Scientist: The target is muconolactone Delta-isomerase from Actinomycetota: MSMMEFMVLIKNTFPATGDKELLAKLTKEESARASVLADSGTIKKIWRRPGQKSNVGIWSALDATELHQAIASLPFFPWLEIEVWPLAEHPNDPKRYGDLK

The starting nanobody, numbered sequentially: QVQLVETGGGLVQAGGSLRLSCAASGSTVSKNNFGWFRQAPGKEREFVATIAARGRTTYYADSVKGRFTISRDNGKNMVYLQMHSLKPEDTAIYYCAARQGLLTIDLSQYHYWGQGTQVTVSS

Folding the sequences together gives this model.
């Protein structure tokens, strides 16, 4: 089975004037869910975009449907603005030269 | 390609303990999530336990919670099912299964299967 990789950009639009107790609950649940996704290898790496409530990550899934299921399982999903870039192999990927050290 | 071989089945008295082993071989074993499933005579195959690729996340069927523990040793490519407080209703063929990515209790989502090992619990 060959897994696909995706660049996933996420912006959290939960309102600044929103319910603080709900925000705290969702934040805790989001962290727990992301930990499961990392543990299964679905989320490979996430970076903060400086100065924004936004992240970019490399996600791995069998196909677009399974990627969507993983993203939609995030507790903040109703408030997330999401961009997905499917990634394909590139002939000049440095991994082709991994034996050259 | 992942190949799975279960061992450790046998006959045990009710209240007893048994440890099942699943030896995994092939490429990408460490990237796989693993599950244990079982099938009693005349019944459909059912979920028992699952463990994520990195080994921190586990799920159990309600009928085995507190009695069974799934674990894995990625250095040895082994997955285990430790069973305690066994009951006659635990009698079944136990199967190891694997897939990458999705961590699921749905047997139809698993791509690689072992041949199974028989567990028989006498009263």
């Amino acid at each position: 089975m060959s897994m696909m990789e995706f660049m996933v950009l996420i912006k959290n639009t939960f309102p600044a004037t929103g319910d603080k107790e709900l925000l705290a609950k969702l934040t805790k649940e989001e962290s727990a869910r992301a930990s499961v996704l990392a543990d299964s290898g679905t989320i490979k790496k996430i970076w903060r975009r400086p100065g924004q409530k936004s992240n970019v990550g490399i996600w791995s899934a069998l196909d677009a449907t399974e990627l969507h299921q993983a993203i939609a399982s995030l507790p903040f999903f109703p408030w997330l603005e999401i961009e997905v870039w499917p990634l394909a192999e590139h002939p000049n990927d440095p991994k082709r030269y991994g034996d050259l050290k | 390609q992942v190949q799975l071989v279960e061992t450790g089945g046998g006959l045990v008295q009710a209240g007893g303990s048994l440890r099942l082993s699943c030896a995994a071989s092939g490429s990408t074993v460490s990237k796989n999530n693993f599950g244990w499933f079982r099938q009693a005579p005349g019944k459909e195959r059912e979920f028992v336990a699952t463990i994520a690729a990195r080994g921190r996340t586990t799920y159990y069927a309600d009928s085995v919670k507190g009695r069974f523990t799934i674990s894995r040793d990625n250095g040895k490519n082994m997955v285990y099912l430790q069973m305690h407080s066994l009951k006659p209703e635990d009698t079944a063929i136990y199967y190891c299964a694997a897939r990458q990515g999705l961590l699921t209790i749905d047997l139809s989502q698993y791509h690689y299967w072992g041949q199974g090992t028989q567990v028989t619990v006498s009263s």

Colleague: All structures and outcomes here are computed predictions, untested by experiment.

Scientist: What does changing the nanobody's threonine 28 to glycine, lysine 31 to glutamate and leucine 102 to lysine do to binding?

Colleague: It strengthens predicted binding, so this variant becomes the parent. In CDR3, Lys102 packs against target Glu66 as leucine did, and a positive charge plausibly suits that acidic neighbour. In CDR1, position 28 makes no steady contact either way, Glu31 now grazes target Lys44, and Asn33 gains a hydrogen bond to the target's Ser40 backbone. No single substitution can take the credit.

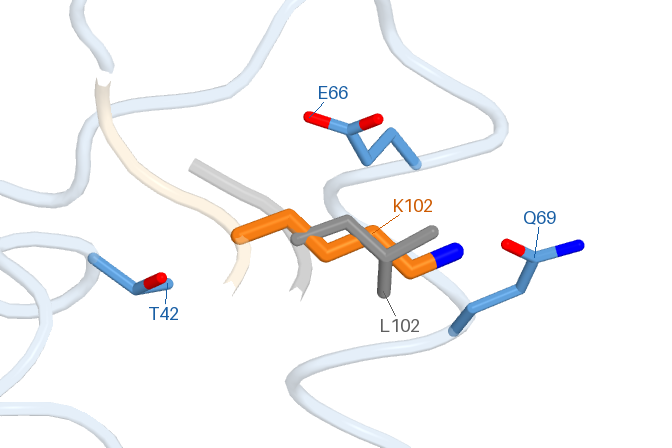
Leucine 102 to lysine near target Thr42, Glu66 and Gln69, with the old side chain gray, the new one orange and target residues blue. Dashes in these pictures mark polar contacts in a single prediction; some don't hold up in repeat predictions, and the text doesn't count them.

Scientist: Give a verdict on arginine 56 to tyrosine with glycine 101 to threonine: tighter, looser or the same?

Colleague: Much looser in the prediction, with no reliable pose. In the parent, CDR2's Arg56 forms a salt bridge with target Asp39, and the backbone of CDR3's Gly101 hydrogen-bonds to target Ser40 and Thr42. Tyrosine cannot supply that salt bridge, which may explain the loss.

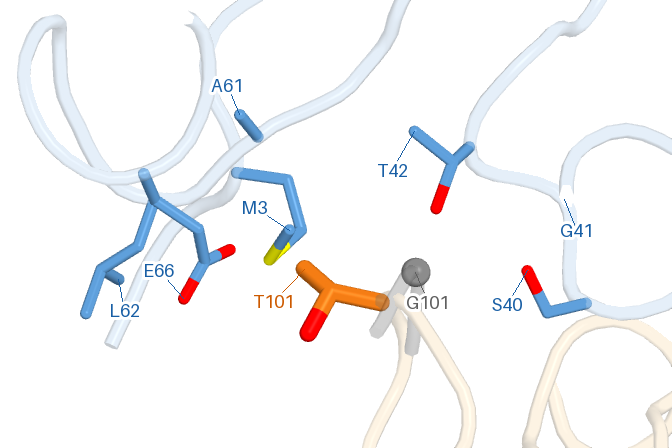
Glycine 101 to threonine, overlaid on the parent's pose near target Ser40, Gly41 and Thr42.

Scientist: Does glycine 55 to arginine with threonine 57 to tyrosine favour or disfavour binding?

Colleague: It strongly disfavours predicted binding, leaving the placement uncertain. Gly55 only brushes target Asp39, but Thr57 packs against target Val36 and hydrogen-bonds to Asp39 through both backbone and side chain. Bulkier residues probably crowd this close fit between CDR2 and the target's helix.

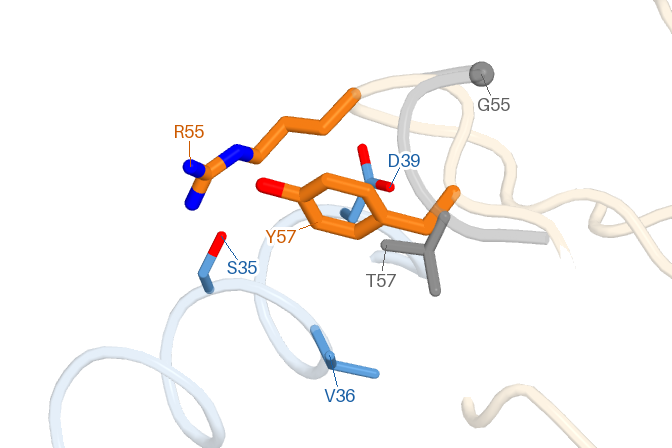
Glycine 55 to arginine and threonine 57 to tyrosine, overlaid on the parent's pose near target Ser35, Val36 and Asp39.

Scientist: What happens if we go with glutamate 31 to tyrosine and glutamine 109 to histidine?

Colleague: Predicted binding gets weaker. Position 31 trades a light touch on target Lys44 for one on Ser40, and position 109 in CDR3 loses its faint contact with target Glu66. Removing a negative charge near the lysine could matter, but such marginal contacts explain little.

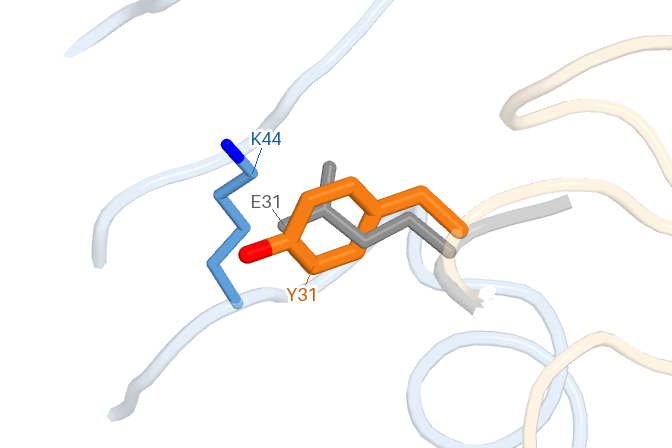
Glutamate 31 to tyrosine near target Lys44.

Scientist: What do glycine 101 to asparagine and isoleucine 105 to threonine do?

Colleague: They strengthen predicted binding, and both carry forward. Asn101 keeps glycine's backbone bonds, adds a backbone-to-backbone bond with target Ser40, packs against Met3, Gly41, Thr42 and Ser60, and hydrogen-bonds to Ser60. The nanobody's Lys102 stops packing on target Glu66, and position 105 makes no steady contact before or after. Filling space beside position 101 is the likelier explanation, though the pair is not separated.

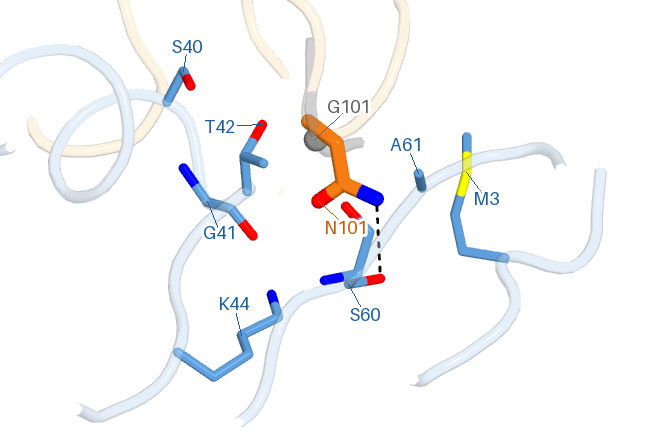
Glycine 101 to asparagine among target Met3, Ser40, Gly41, Thr42 and Ser60.

Scientist: And your verdict on asparagine 101 to threonine with leucine 107 to alanine?

Colleague: Tighter, as modelled, making this the parent. Thr101 gives up the hydrogen bonds to target Ser60 but keeps the backbone bonds and extends its packing to target Ala61. A compact, branched side chain seems to fit here, although Ala107, which like the leucine makes no steady contact, could contribute indirectly. This also points to tyrosine 56 as the problem when threonine 101 appeared earlier.

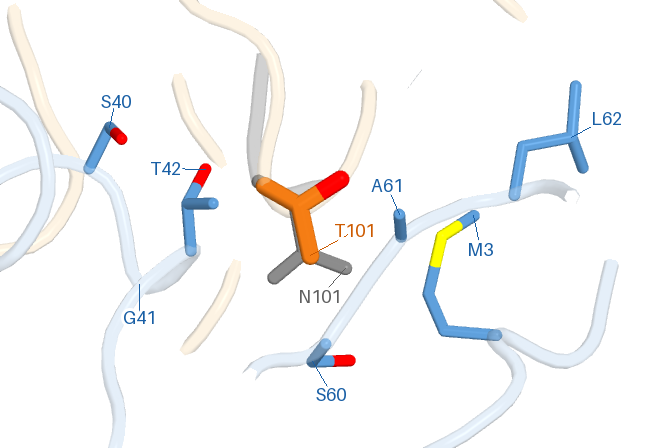
Asparagine 101 to threonine among target Met3, Thr42, Ser60 and Ala61.

Scientist: Do tyrosine 59 to histidine and leucine 103 to arginine favour binding or disfavour it?

Colleague: They heavily disfavour it in the prediction, which finds no convincing pose. In the parent, Tyr59 in CDR2 and Leu103 in CDR3 both graze target Val36, and Leu103 also grazes Ser40. More polar residues may sit poorly beside the valine, but these light contacts hardly account for so large a loss.

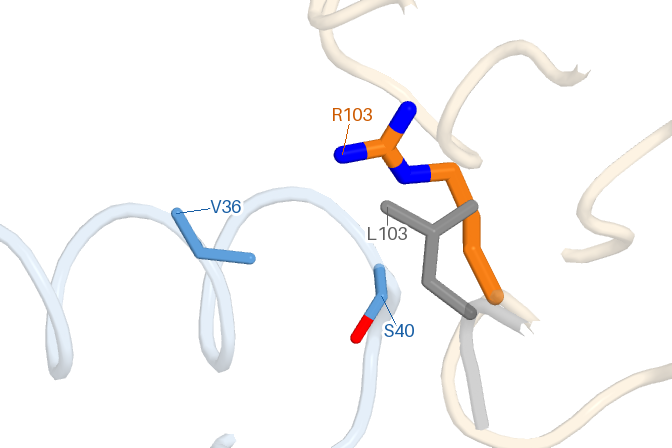
Leucine 103 to arginine, overlaid on the parent's pose near target Val36 and Ser40.

Scientist: What if we take threonine 101 to proline and leucine 103 to isoleucine?

Colleague: Predicted binding gets much weaker. Pro101 keeps threonine's packing partners, and Ile103 rests more firmly on target Ser40. But proline has no backbone NH, and position 101 loses its bond to target Thr42 and its backbone-to-backbone bond with Ser40. The nanobody's Tyr112 also releases target Met1. Extra packing elsewhere apparently cannot replace those hydrogen bonds.

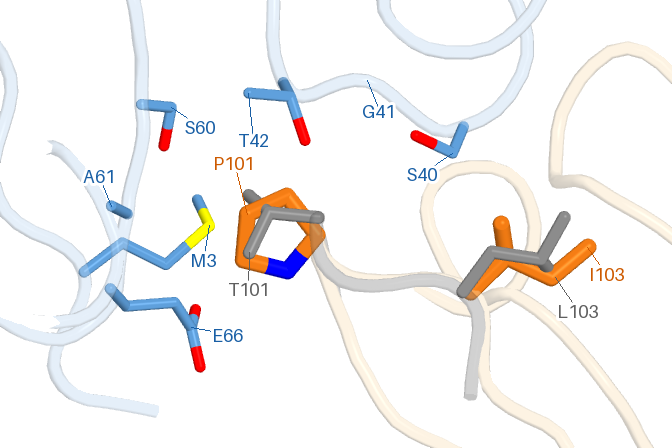
Threonine 101 to proline and leucine 103 to isoleucine near target Ser40, Thr42 and Ser60.

Scientist: What does arginine 54 to valine with histidine 111 to leucine do?

Colleague: It sharply weakens predicted binding, and the pose becomes unreliable. The parent's Arg54 in CDR2 packs on target Asp39 and bonds with it backbone to backbone, while His111 in CDR3 rests on target Met1. Valine might distort the CDR2 turn, and it removes a positive charge near the aspartate.

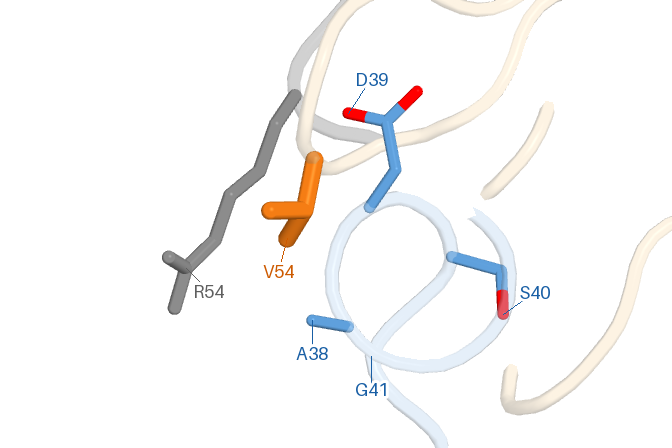
Arginine 54 to valine, overlaid on the parent's pose near target Ala38, Asp39 and Ser40.

Scientist: Tighter, looser or the same for alanine 52 to serine with tyrosine 112 to asparagine?

Colleague: Far looser by prediction, without a dependable pose. Ala52 in CDR2 nestles against target Asp39 and Ser40, and Tyr112 in CDR3 hydrogen-bonds to the backbone of target Met1. Serine puts a polar group into a snug spot, and asparagine may be too short to reach Met1. Either could be responsible.

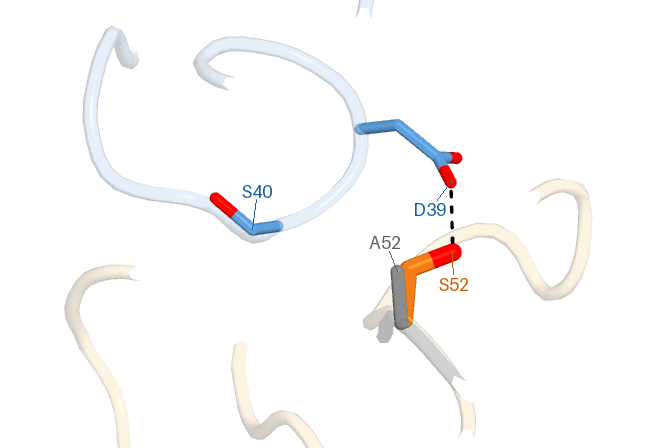
Alanine 52 to serine beside target Asp39 and Ser40.

Scientist: Which way do glycine 55 to valine and tyrosine 59 to phenylalanine push binding?

Colleague: They strongly disfavour it in the model, which cannot place the nanobody with confidence. The original residues only skim target Asp39 and Val36, respectively. Phenylalanine merely drops a hydroxyl, so I suspect the valine: glycine allows turn geometries that other residues resist.

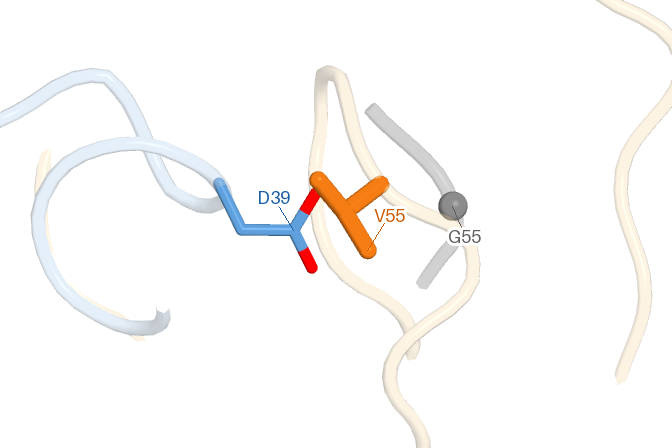
Glycine 55 to valine, overlaid on the parent's pose near target Asp39.

Scientist: What happens with glutamate 31 to threonine, threonine 57 to lysine and threonine 101 to glutamine?

Colleague: Binding is predicted to fall steeply, with no settled pose. Glu31 only brushes target Ser40 in this parent, but both threonines are closely engaged. Lysine lacks the short hydroxyl side chain that bonds to target Asp39, and glutamine may be too long for the space by target Thr42 and Ser60.

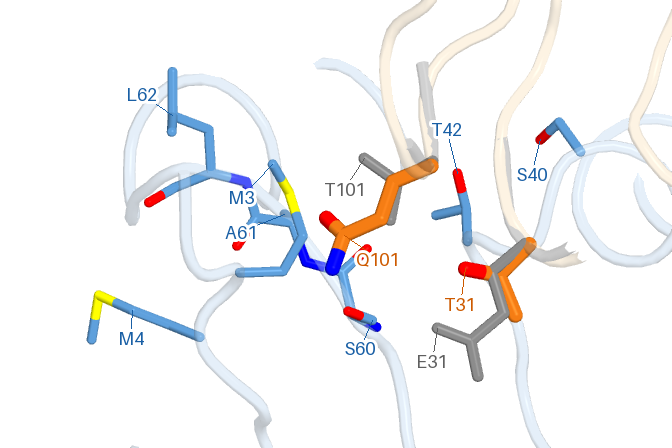
Threonine 101 to glutamine and glutamate 31 to threonine, overlaid on the parent's pose near target Met3, Ser40, Thr42 and Ser60.

Scientist: What do glutamate 31 to aspartate, threonine 57 to asparagine and arginine 99 to serine do?

Colleague: They greatly weaken predicted binding and leave the pose in doubt. The change at 31 is conservative and peripheral. Serine, however, cannot form the salt bridge that CDR3's Arg99 makes with target Glu66, and asparagine may not reproduce Thr57's fit against target Val36 and Asp39.

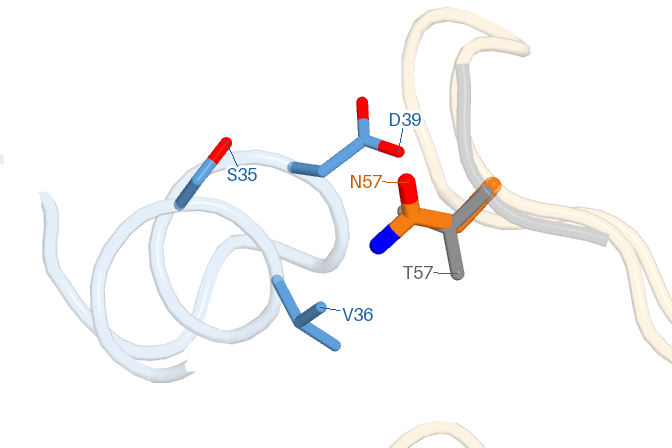
Threonine 57 to asparagine, overlaid on the parent's pose near target Ser35, Val36 and Asp39.

Scientist: Your verdict on alanine 52 to glycine with threonine 101 to glycine?

Colleague: Much looser, as computed. Gly52 loses alanine's packing on target Ser40 and scarcely reaches Asp39. Gly101 retains backbone bonds to target Ser40 and Thr42 but loses threonine's packing and the backbone-to-backbone bond. Both substitutions probably leave gaps, despite the nanobody's Thr57 gaining packing on Asp39.

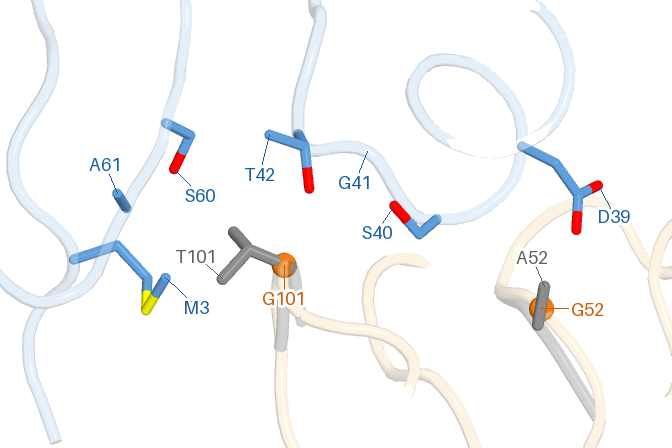
Alanine 52 to glycine and threonine 101 to glycine near target Asp39, Ser40, Thr42 and Ser60.

Scientist: Does threonine 101 to glycine with histidine 111 to leucine favour or disfavour binding?

Colleague: It disfavours predicted binding, though less severely. Gly101 sheds the same contacts, and Leu111 packs on target Met1 as histidine did. The nanobody's Tyr112 loses its bond to Met1, while Arg99 and Lys102 gain packing on target Leu62 and Glu66, respectively. The milder result suggests that glycine 52 and valine 54 were costly partners in the earlier variants.

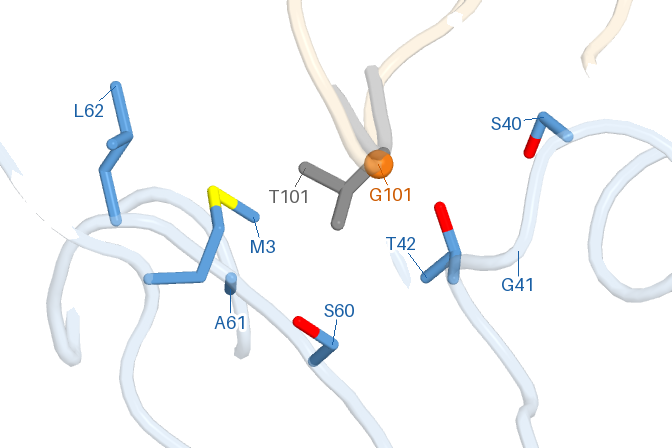
Threonine 101 to glycine near target Met3, Thr42, Ser60 and Ala61.

Scientist: What happens if we go with glycine 55 to serine and threonine 101 to tyrosine?

Colleague: Predicted binding gets far weaker, and no trustworthy pose emerges. Tyrosine is probably too large for threonine's niche between target Met3, Thr42 and Ala61, while serine may strain the turn beside target Asp39.

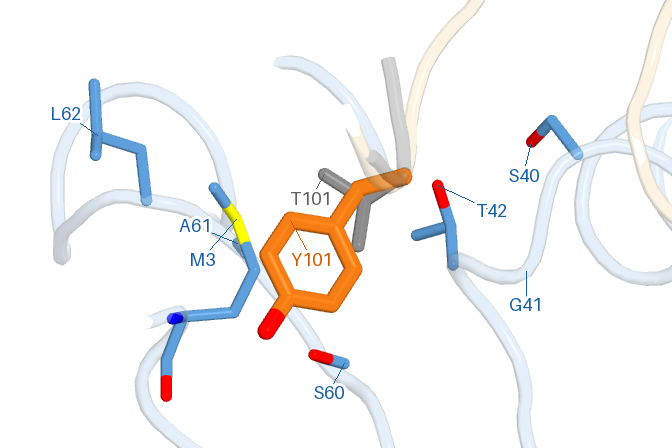
Threonine 101 to tyrosine, overlaid on the parent's pose among target Met3, Thr42, Ser60 and Ala61.

Scientist: Which design is best overall?

Colleague: The parent carrying Gly28, Glu31, Thr101, Lys102, Thr105 and Ala107. It is predicted to bind far better than the start, with a confidently modelled interface: QVQLVETGGGLVQAGGSLRLSCAASGSGVSENNFGWFRQAPGKEREFVATIAARGRTTYYADSVKGRFTISRDNGKNMVYLQMHSLKPEDTAIYYCAARQTKLTTDASQYHYWGQGTQVTVSS

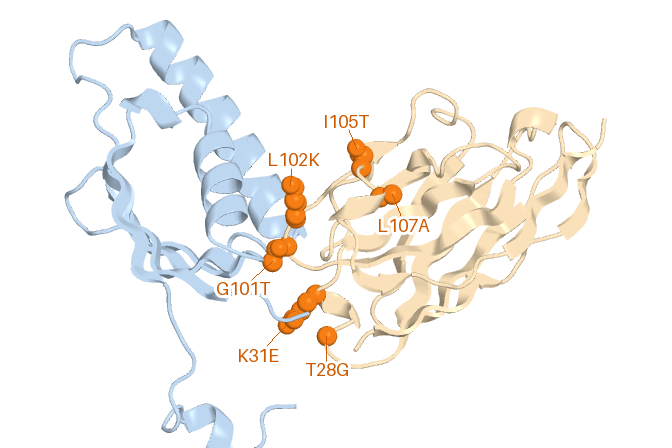
The final complex, with the target pale blue, the nanobody pale orange and side chains that differ from the start as orange spheres.

Scientist: So what does this target want from a binder?

Colleague: The predictions favour a close grip on its Asp39 and Ser40. In the nanobody, that means a small Ala52, a backbone bond from Arg54, a flexible Gly55, a positive Arg56 and the hydroxyl of Thr57, with Asn33 bonding to Ser40. Position 101 does best with a compact polar residue, threonine or asparagine, that packs near target Met3, Thr42 and Ser60 while keeping its backbone bonds. Arg99 pairs with target Glu66, and His111 and Tyr112 hold target Met1.

The predictions argue against bulk at 55, 57 or 101, proline at 101, shrinking 52 or 101 to glycine, and removing the salt-bridging arginines. Since substitutions always come in groups, these preferences for individual positions remain inferences.